# Designing a nanobody against ClpS

The target is the ATP-dependent Clp protease adapter protein ClpS, from Pseudomonadota.

Target sequence: MSNWKELTESQQGTEELTKERVEEPPRYHVVLLNDDYTPMDFVVEVLRRFFNMDSEKATEIMLTIHYKGKARCGTYSAEIAETKVDQVVRYAAENQHPLQCSMEKA

Starting nanobody, numbered sequentially along the chain: QVQLQESGGGLVQPGGSLRLSCAASGSLSSINNIGWYRQPPGKQREWVATITRSGNPVYADSVKGRFAISRDNAKNTVYLQMNDLKPEDTAVYYCNAIEGSSRSWGQGTQVTVSS

Predicted complex (target, then binder):
């Protein structure tokens, strides 16, 4: 006999919590980190492709990463931030670059 | 700050295998990315492999098909299985973790591939 009721009960707890006392869910900054190997032009491409920046903004953020070691590239829900991190790391690896991307609570 | 401890290095003949371990303080599930770098004698440190928090591995071309990275969140440990080792794999191997936007490095473990 399968136990389908456990699925239903776990969903109820989440819904009730969001209705009554919830502050807005935490948001996350997606961060690019500098390394010694990834070309600056590739970093600009990543910023344009995954963070919807125009060329001027992407260049500014790339230089911040280069000189300050890291930069925040956008702020998103946890789910979207995690997807962005995975997309960037996989894209960089496909192009043979070790560019790292992370998320931190805003 | 996460602290990292590498182990498993040593002397091995060409064609041999080694398994490196990187033990992390605290929970691996809070670490975004963890990976391996190496510094060959007289050369700059180079990237080897990364595993993301979602468990997706990526590799440098020089090690694809020979090395495998994995993580065991229950043991707070990341592994690098190194097969078909070659003299050019000789290096100090470093574990690297990214928690939030902070990088942490281990102290390194020596791998020497020599006949």

Every structure and binding outcome here is computed, and none has been measured.

## 1. S101D/R103E

Q: In the binder's CDR3, Ser101 rests against target Val31 and Lys70 and hydrogen-bonds to Lys70 and Glu104, while Arg103 only grazes ClpS. What if both become acidic?

A: Predicted affinity decreases sharply, so the starting design remains the template. The variant has no reliable pose to inspect, though repulsion from target Glu104 may contribute.

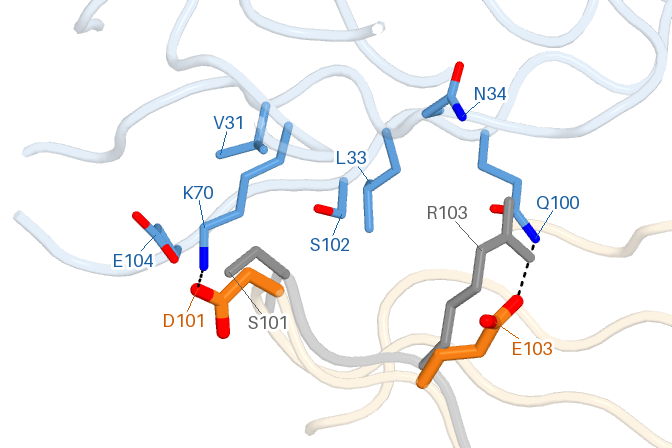
S101D/R103E near target Val31, Lys70 and Glu104, with old side chains gray, new ones orange and target residues blue. Here and below, any dashes link polar atoms that lie close in one sampled model; a bond that most other predictions lack is treated as absent in the text.

## 2. S54M

Q: Binder Ser54, in CDR2, hydrogen-bonds to Asp86 on a target helix. How does methionine compare?

A: It is predicted to be advantageous, and the variant becomes the template. Met54 gives up the bond and lies against target Glu82, so packing there apparently outweighs the loss.

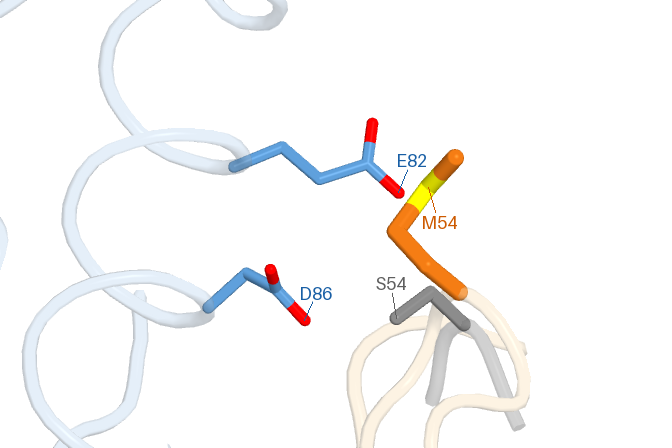
S54M beside target Glu82 and Asp86.

## 3. M54S/N56L

Q: Binder Met54 contacts target Glu82, and its CDR2 neighbor Asn56 hydrogen-bonds to target Asp86. What follows from restoring serine and introducing leucine?

A: Predicted affinity increases again, and this becomes the template. Ser54 both touches Glu82 and bonds to Asp86, while Leu56 packs against target Asp86 and Arg90. Only Leu56 now differs from the start, so it accounts for the overall gain, probably by covering the carbon portions of those charged side chains.

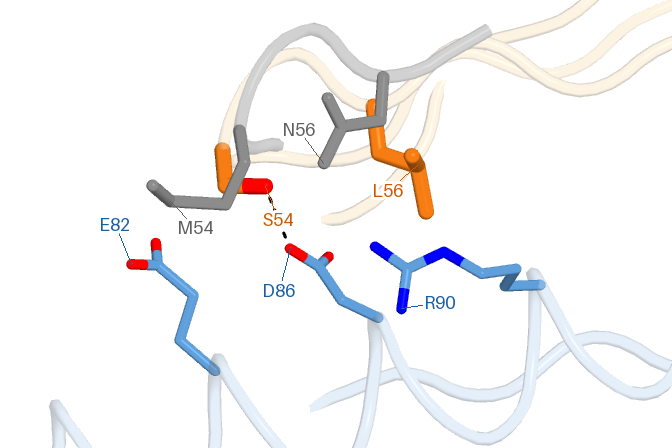
M54S/N56L with target Glu82, Asp86 and Arg90.

## 4. G100D

Q: The backbone of binder Gly100, in CDR3, hydrogen-bonds to Ser102 on a target strand. What does aspartate do here?

A: It is predicted to be tolerated, with no real change, and the template stays. Asp100 loses that bond and barely reaches the target. Binder Ser101 perhaps compensates, trading its earlier Lys70 contacts for Val31 packing, a backbone bond with Lys70 and a bond to Ser102.

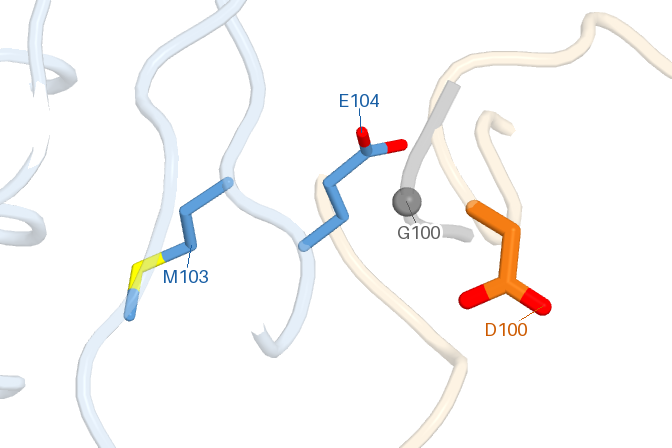
G100D near target Met103 and Glu104.

## 5. T52S/S54R

Q: In CDR2, Thr52 and Ser54 both bond to target Asp86, and they touch target Val89 and Glu82, respectively. How does the binder fare with serine and arginine?

A: The pair is expected to reduce affinity greatly and is dropped. Arg54 forms a salt bridge with Asp86, but Ser52 hardly meets Val89. The pose shifts, costing CDR1 its bonds to target Met103 and Gln100. The missing methyl, the bulky arginine or both could be responsible.

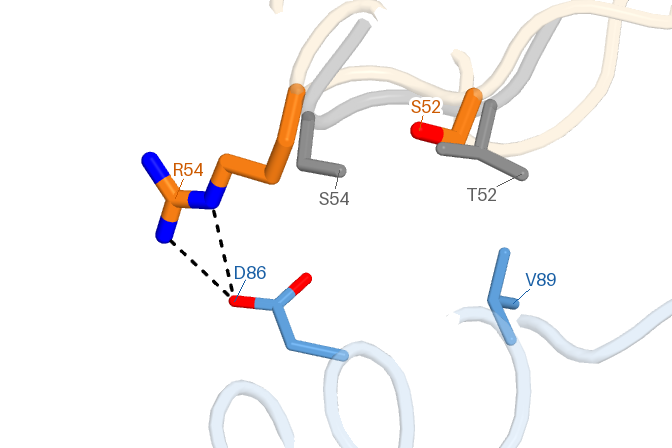
T52S/S54R with target Asp86 and Val89, the template overlaid on the variant's pose.

## 6. N32L/S101Y

Q: Binder Asn32, in CDR1, lies against target Ser102 and Met103 and bonds to the Met103 backbone. Binder Ser101 bonds to target Lys70 and Glu104. What do leucine and tyrosine bring?

A: They are predicted to be very damaging, and the template stands. Tyr101 spreads across target Val31, Lys70, Ala71, Arg72 and Glu104, but Leu32 makes no lasting contact and binder Asn33 loses its bond to target Gln100. Wider CDR3 contact seemingly cannot replace the CDR1 bonds.

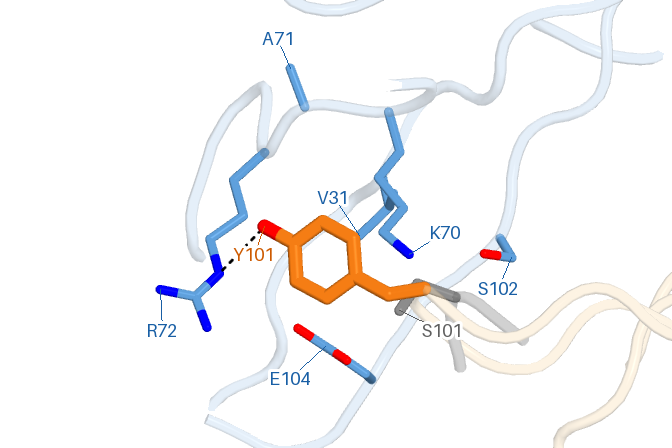
S101Y among target Val31, Lys70, Ala71, Arg72 and Glu104.

## 7. L56T/V58I

Q: Along the target helix, binder Leu56 covers Asp86 and Arg90, and binder Val58 covers Val89 and Ala93. What if the first shrinks and the second grows?

A: Predicted affinity decreases steeply, so neither is kept. With no dependable pose, contacts cannot explain the result.

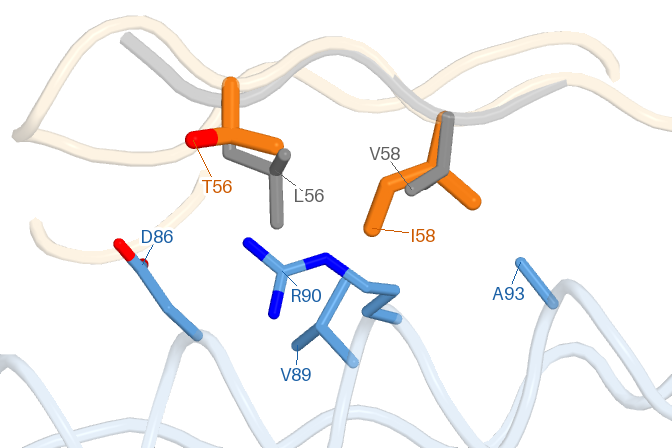
L56T/V58I with target Asp86, Val89, Arg90 and Ala93, the variant overlaid on the template's pose.

## 8. N32D/R53L

Q: Binder Asn32 bonds to the target's Met103 backbone, and Arg53, in CDR2, forms a salt bridge with target Glu82. What comes of aspartate and leucine?

A: A large loss of affinity is predicted, and the template is unchanged. Asp32 preserves the local contacts, but Leu53 scarcely touches Glu82. Binder Ser54 also leaves Glu82, and the Asn33 bond to target Gln100 disappears. Losing the charge pair plausibly contributes, though it is not tested alone.

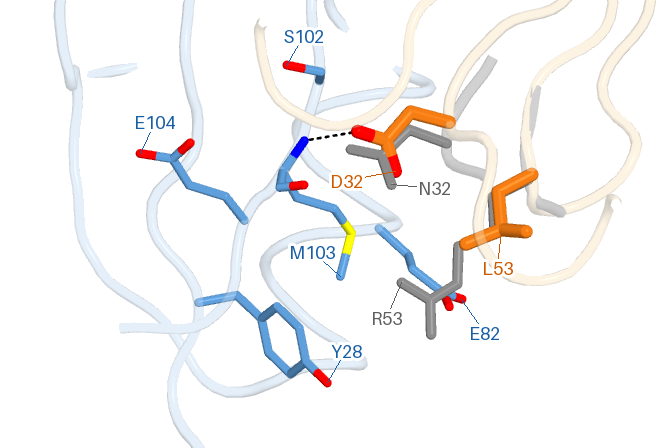
N32D/R53L with target Glu82, Ser102 and Met103.

## 9. N33G

Q: Binder Asn33, in CDR1, hydrogen-bonds to target Gln100 and the Cys101 backbone. What happens with glycine?

A: The substitution is expected to reduce affinity and is set aside. Gly33 has no persistent target contact, suggesting that the amide's two bonds help secure the loop.

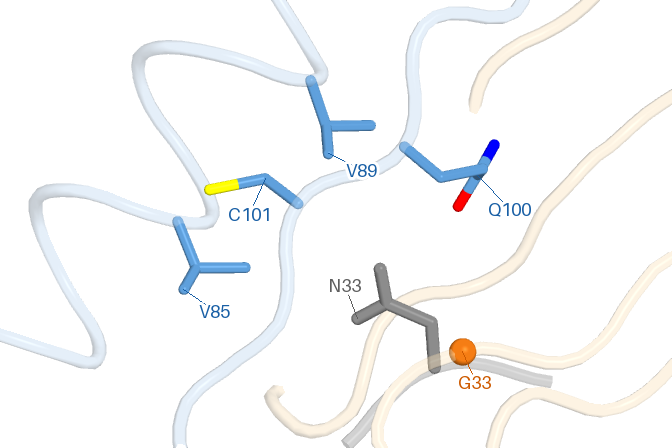
N33G near target Gln100 and Cys101.

## 10. N32D/I98L

Q: Binder Asn32 bonds to the target's Met103 backbone, while Ile98, in CDR3, sits against target Leu33 and Gln100. How do these similarly sized replacements perform?

A: They are predicted to be damaging and are not adopted. Asp32 keeps only its Ser102 contact, and Leu98 trades Gln100 for Ser102. Target Gln100 gains a bond from binder Arg103 but loses the one from Asn33. Both charge and branching may matter.

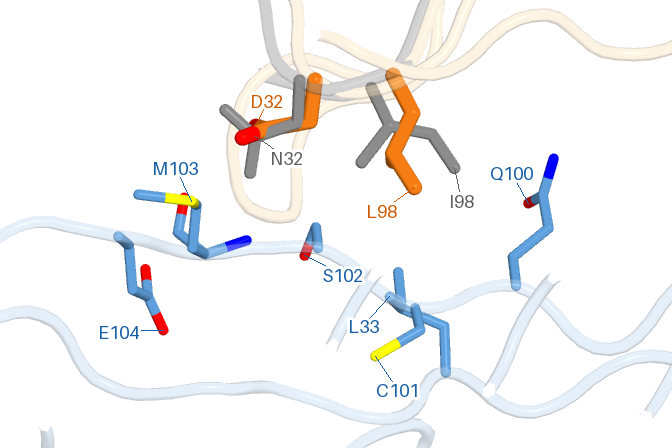
N32D/I98L with target Leu33, Gln100, Ser102 and Met103.

## 11. L56S/S101Q

Q: Binder Leu56 covers target Asp86 and Arg90, and binder Ser101 bonds to target Lys70 and Glu104. What do serine and glutamine change?

A: Predicted affinity decreases markedly, leaving the template in place. Ser56 only brushes the helix. Gln101 touches target Val31, Lys70 and Glu104 but bonds only to Glu104. Given leucine's earlier benefit, its removal probably contributes.

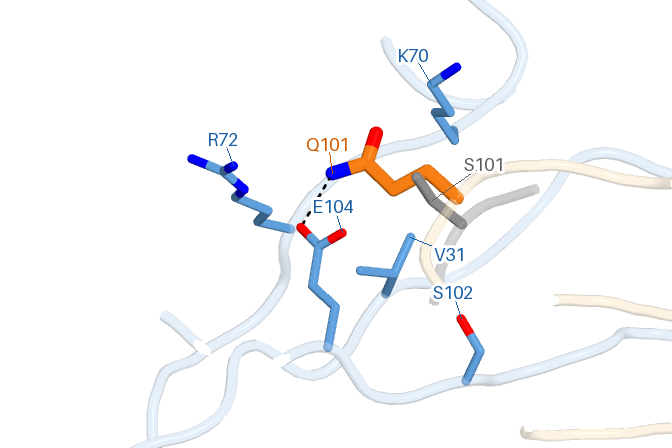
S101Q beside target Val31, Lys70 and Glu104.

## 12. S54N

Q: Binder Ser54 touches target Glu82 and bonds to Asp86. How does another polar residue, asparagine, compare?

A: It is expected to reduce affinity, so serine stays. Asn54 keeps the Asp86 bond but loses Glu82. Together with the methionine variant, this suggests that Glu82 packing matters here.

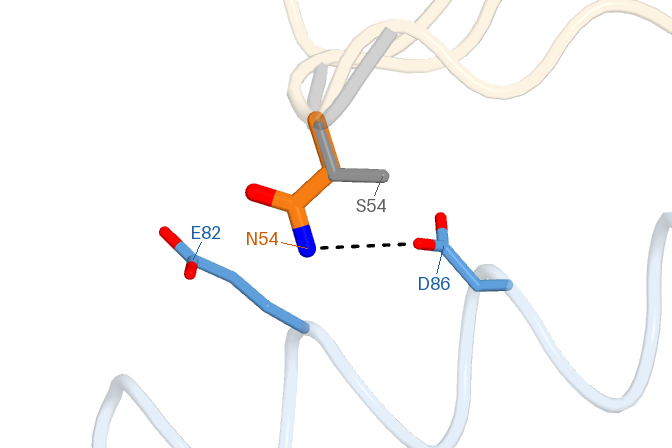
S54N beside target Glu82 and Asp86.

## 13. S54R/V58L

Q: Binder Ser54 meets target Glu82 and Asp86, and binder Val58 meets target Val89 and Ala93. What if both are enlarged?

A: The combination is predicted to be severely damaging and is discarded. No credible pose emerges, so crowding against the helix is only a guess.

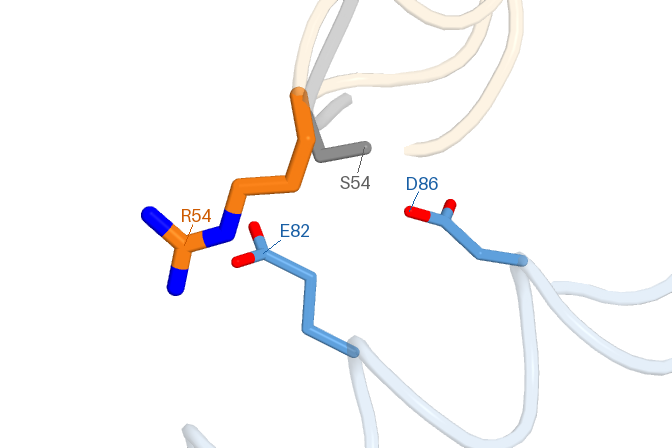
S54R with target Glu82 and Asp86, the variant overlaid on the template's pose.

## 14. N32Y

Q: Binder Asn32 lies against target Ser102 and Met103 and bonds to the latter's backbone. What does an aromatic ring do there?

A: Predicted affinity decreases, and asparagine is retained. Tyr32 touches both residues but lacks the hydrogen bond, which packing apparently cannot replace.

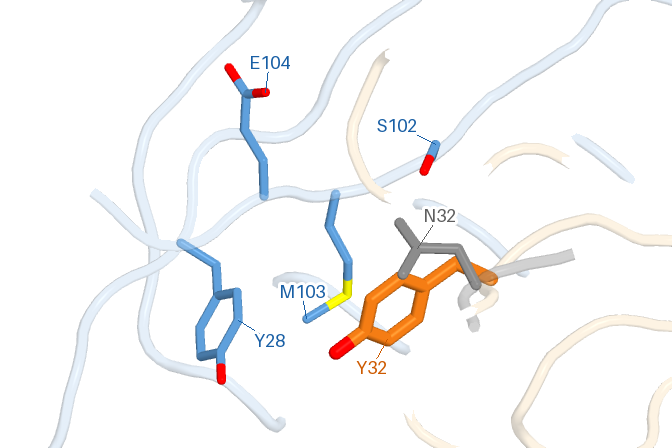
N32Y near target Tyr28, Ser102 and Met103.

## 15. V58I

Q: Binder Val58 sits against target Val89 and Ala93. What is the effect of one more carbon?

A: Isoleucine is expected to reduce affinity drastically, and valine stays. Ile58 leaves Val89, touching Ala93 and Pro98 instead. The binder shifts, bringing framework Trp47 against target Tyr37 and breaking the CDR1 bonds to target Met103 and Gln100. The site seems too tight, which could also explain variants 7 and 13.

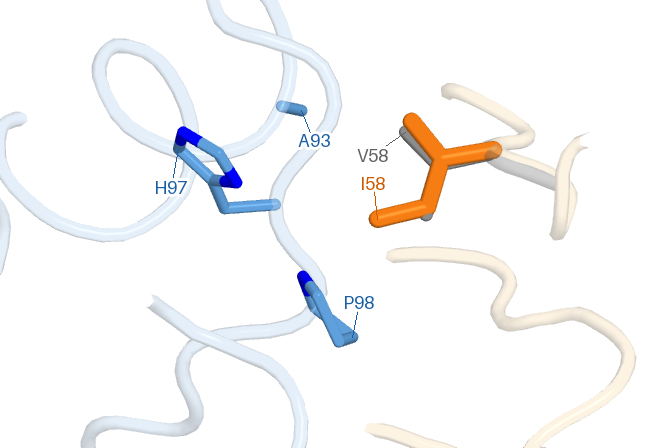
V58I with target Ala93 and Pro98, the template overlaid on the variant's pose.

## 16. N32V/L56E

Q: Binder Asn32 bonds to the target's Met103 backbone, and binder Leu56 covers target Asp86 and Arg90. How do valine and glutamate fare?

A: They are predicted to be highly damaging and are not carried forward. Glu56 forms a salt bridge with Arg90, but Val32 has no stable contact. Binder Asn33 and Thr52 lose their bonds to target Gln100 and Asp86, respectively. Both a nonpolar residue at 32 and an acid near Asp86 may be at fault.

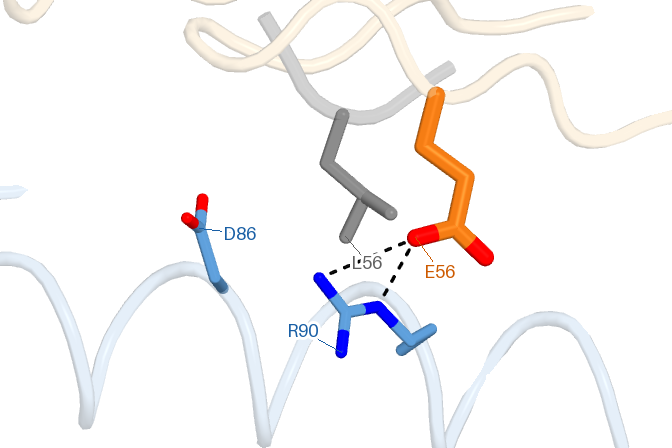
L56E beside target Asp86 and Arg90.

## What ClpS wants from a binder

The best design is variant 3. It differs from the start only by N56L, and has a confidently modelled interface and much higher predicted affinity.

Final sequence: QVQLQESGGGLVQPGGSLRLSCAASGSLSSINNIGWYRQPPGKQREWVATITRSGLPVYADSVKGRFAISRDNAKNTVYLQMNDLKPEDTAVYYCNAIEGSSRSWGQGTQVTVSS

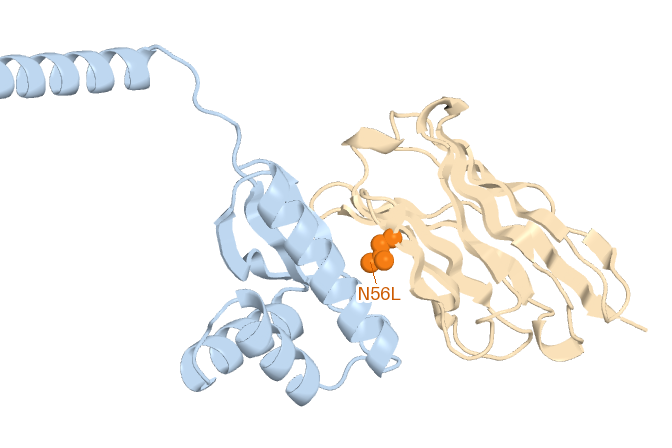
The final complex, with ClpS pale blue, the nanobody pale orange and the side chain that differs from the start as orange spheres.

Against the target helix, the predictions favor leucine at binder position 56, valine at 58 and a residue at 54 that packs against target Glu82, as serine does here. The best design also keeps Thr52 bonded to target Asp86 and Arg53 paired with target Glu82.

Along the target's Gln100 to Met103 stretch, they favor small hydrogen-bonding amides at binder positions 32 and 33. Ile98 and Ser101 complete this face, though they are changed only in pairs, while position 100 accepts aspartate. Untested support comes from binder Arg45, Trp47, Thr50 and Asp61, which meet target Tyr37, Ala93/Pro98, Gln100 and Gln96, respectively.

The predictions argue against enlarging Val58, removing the CDR1 amides, or giving up this close fit for a new salt bridge or broader contact elsewhere.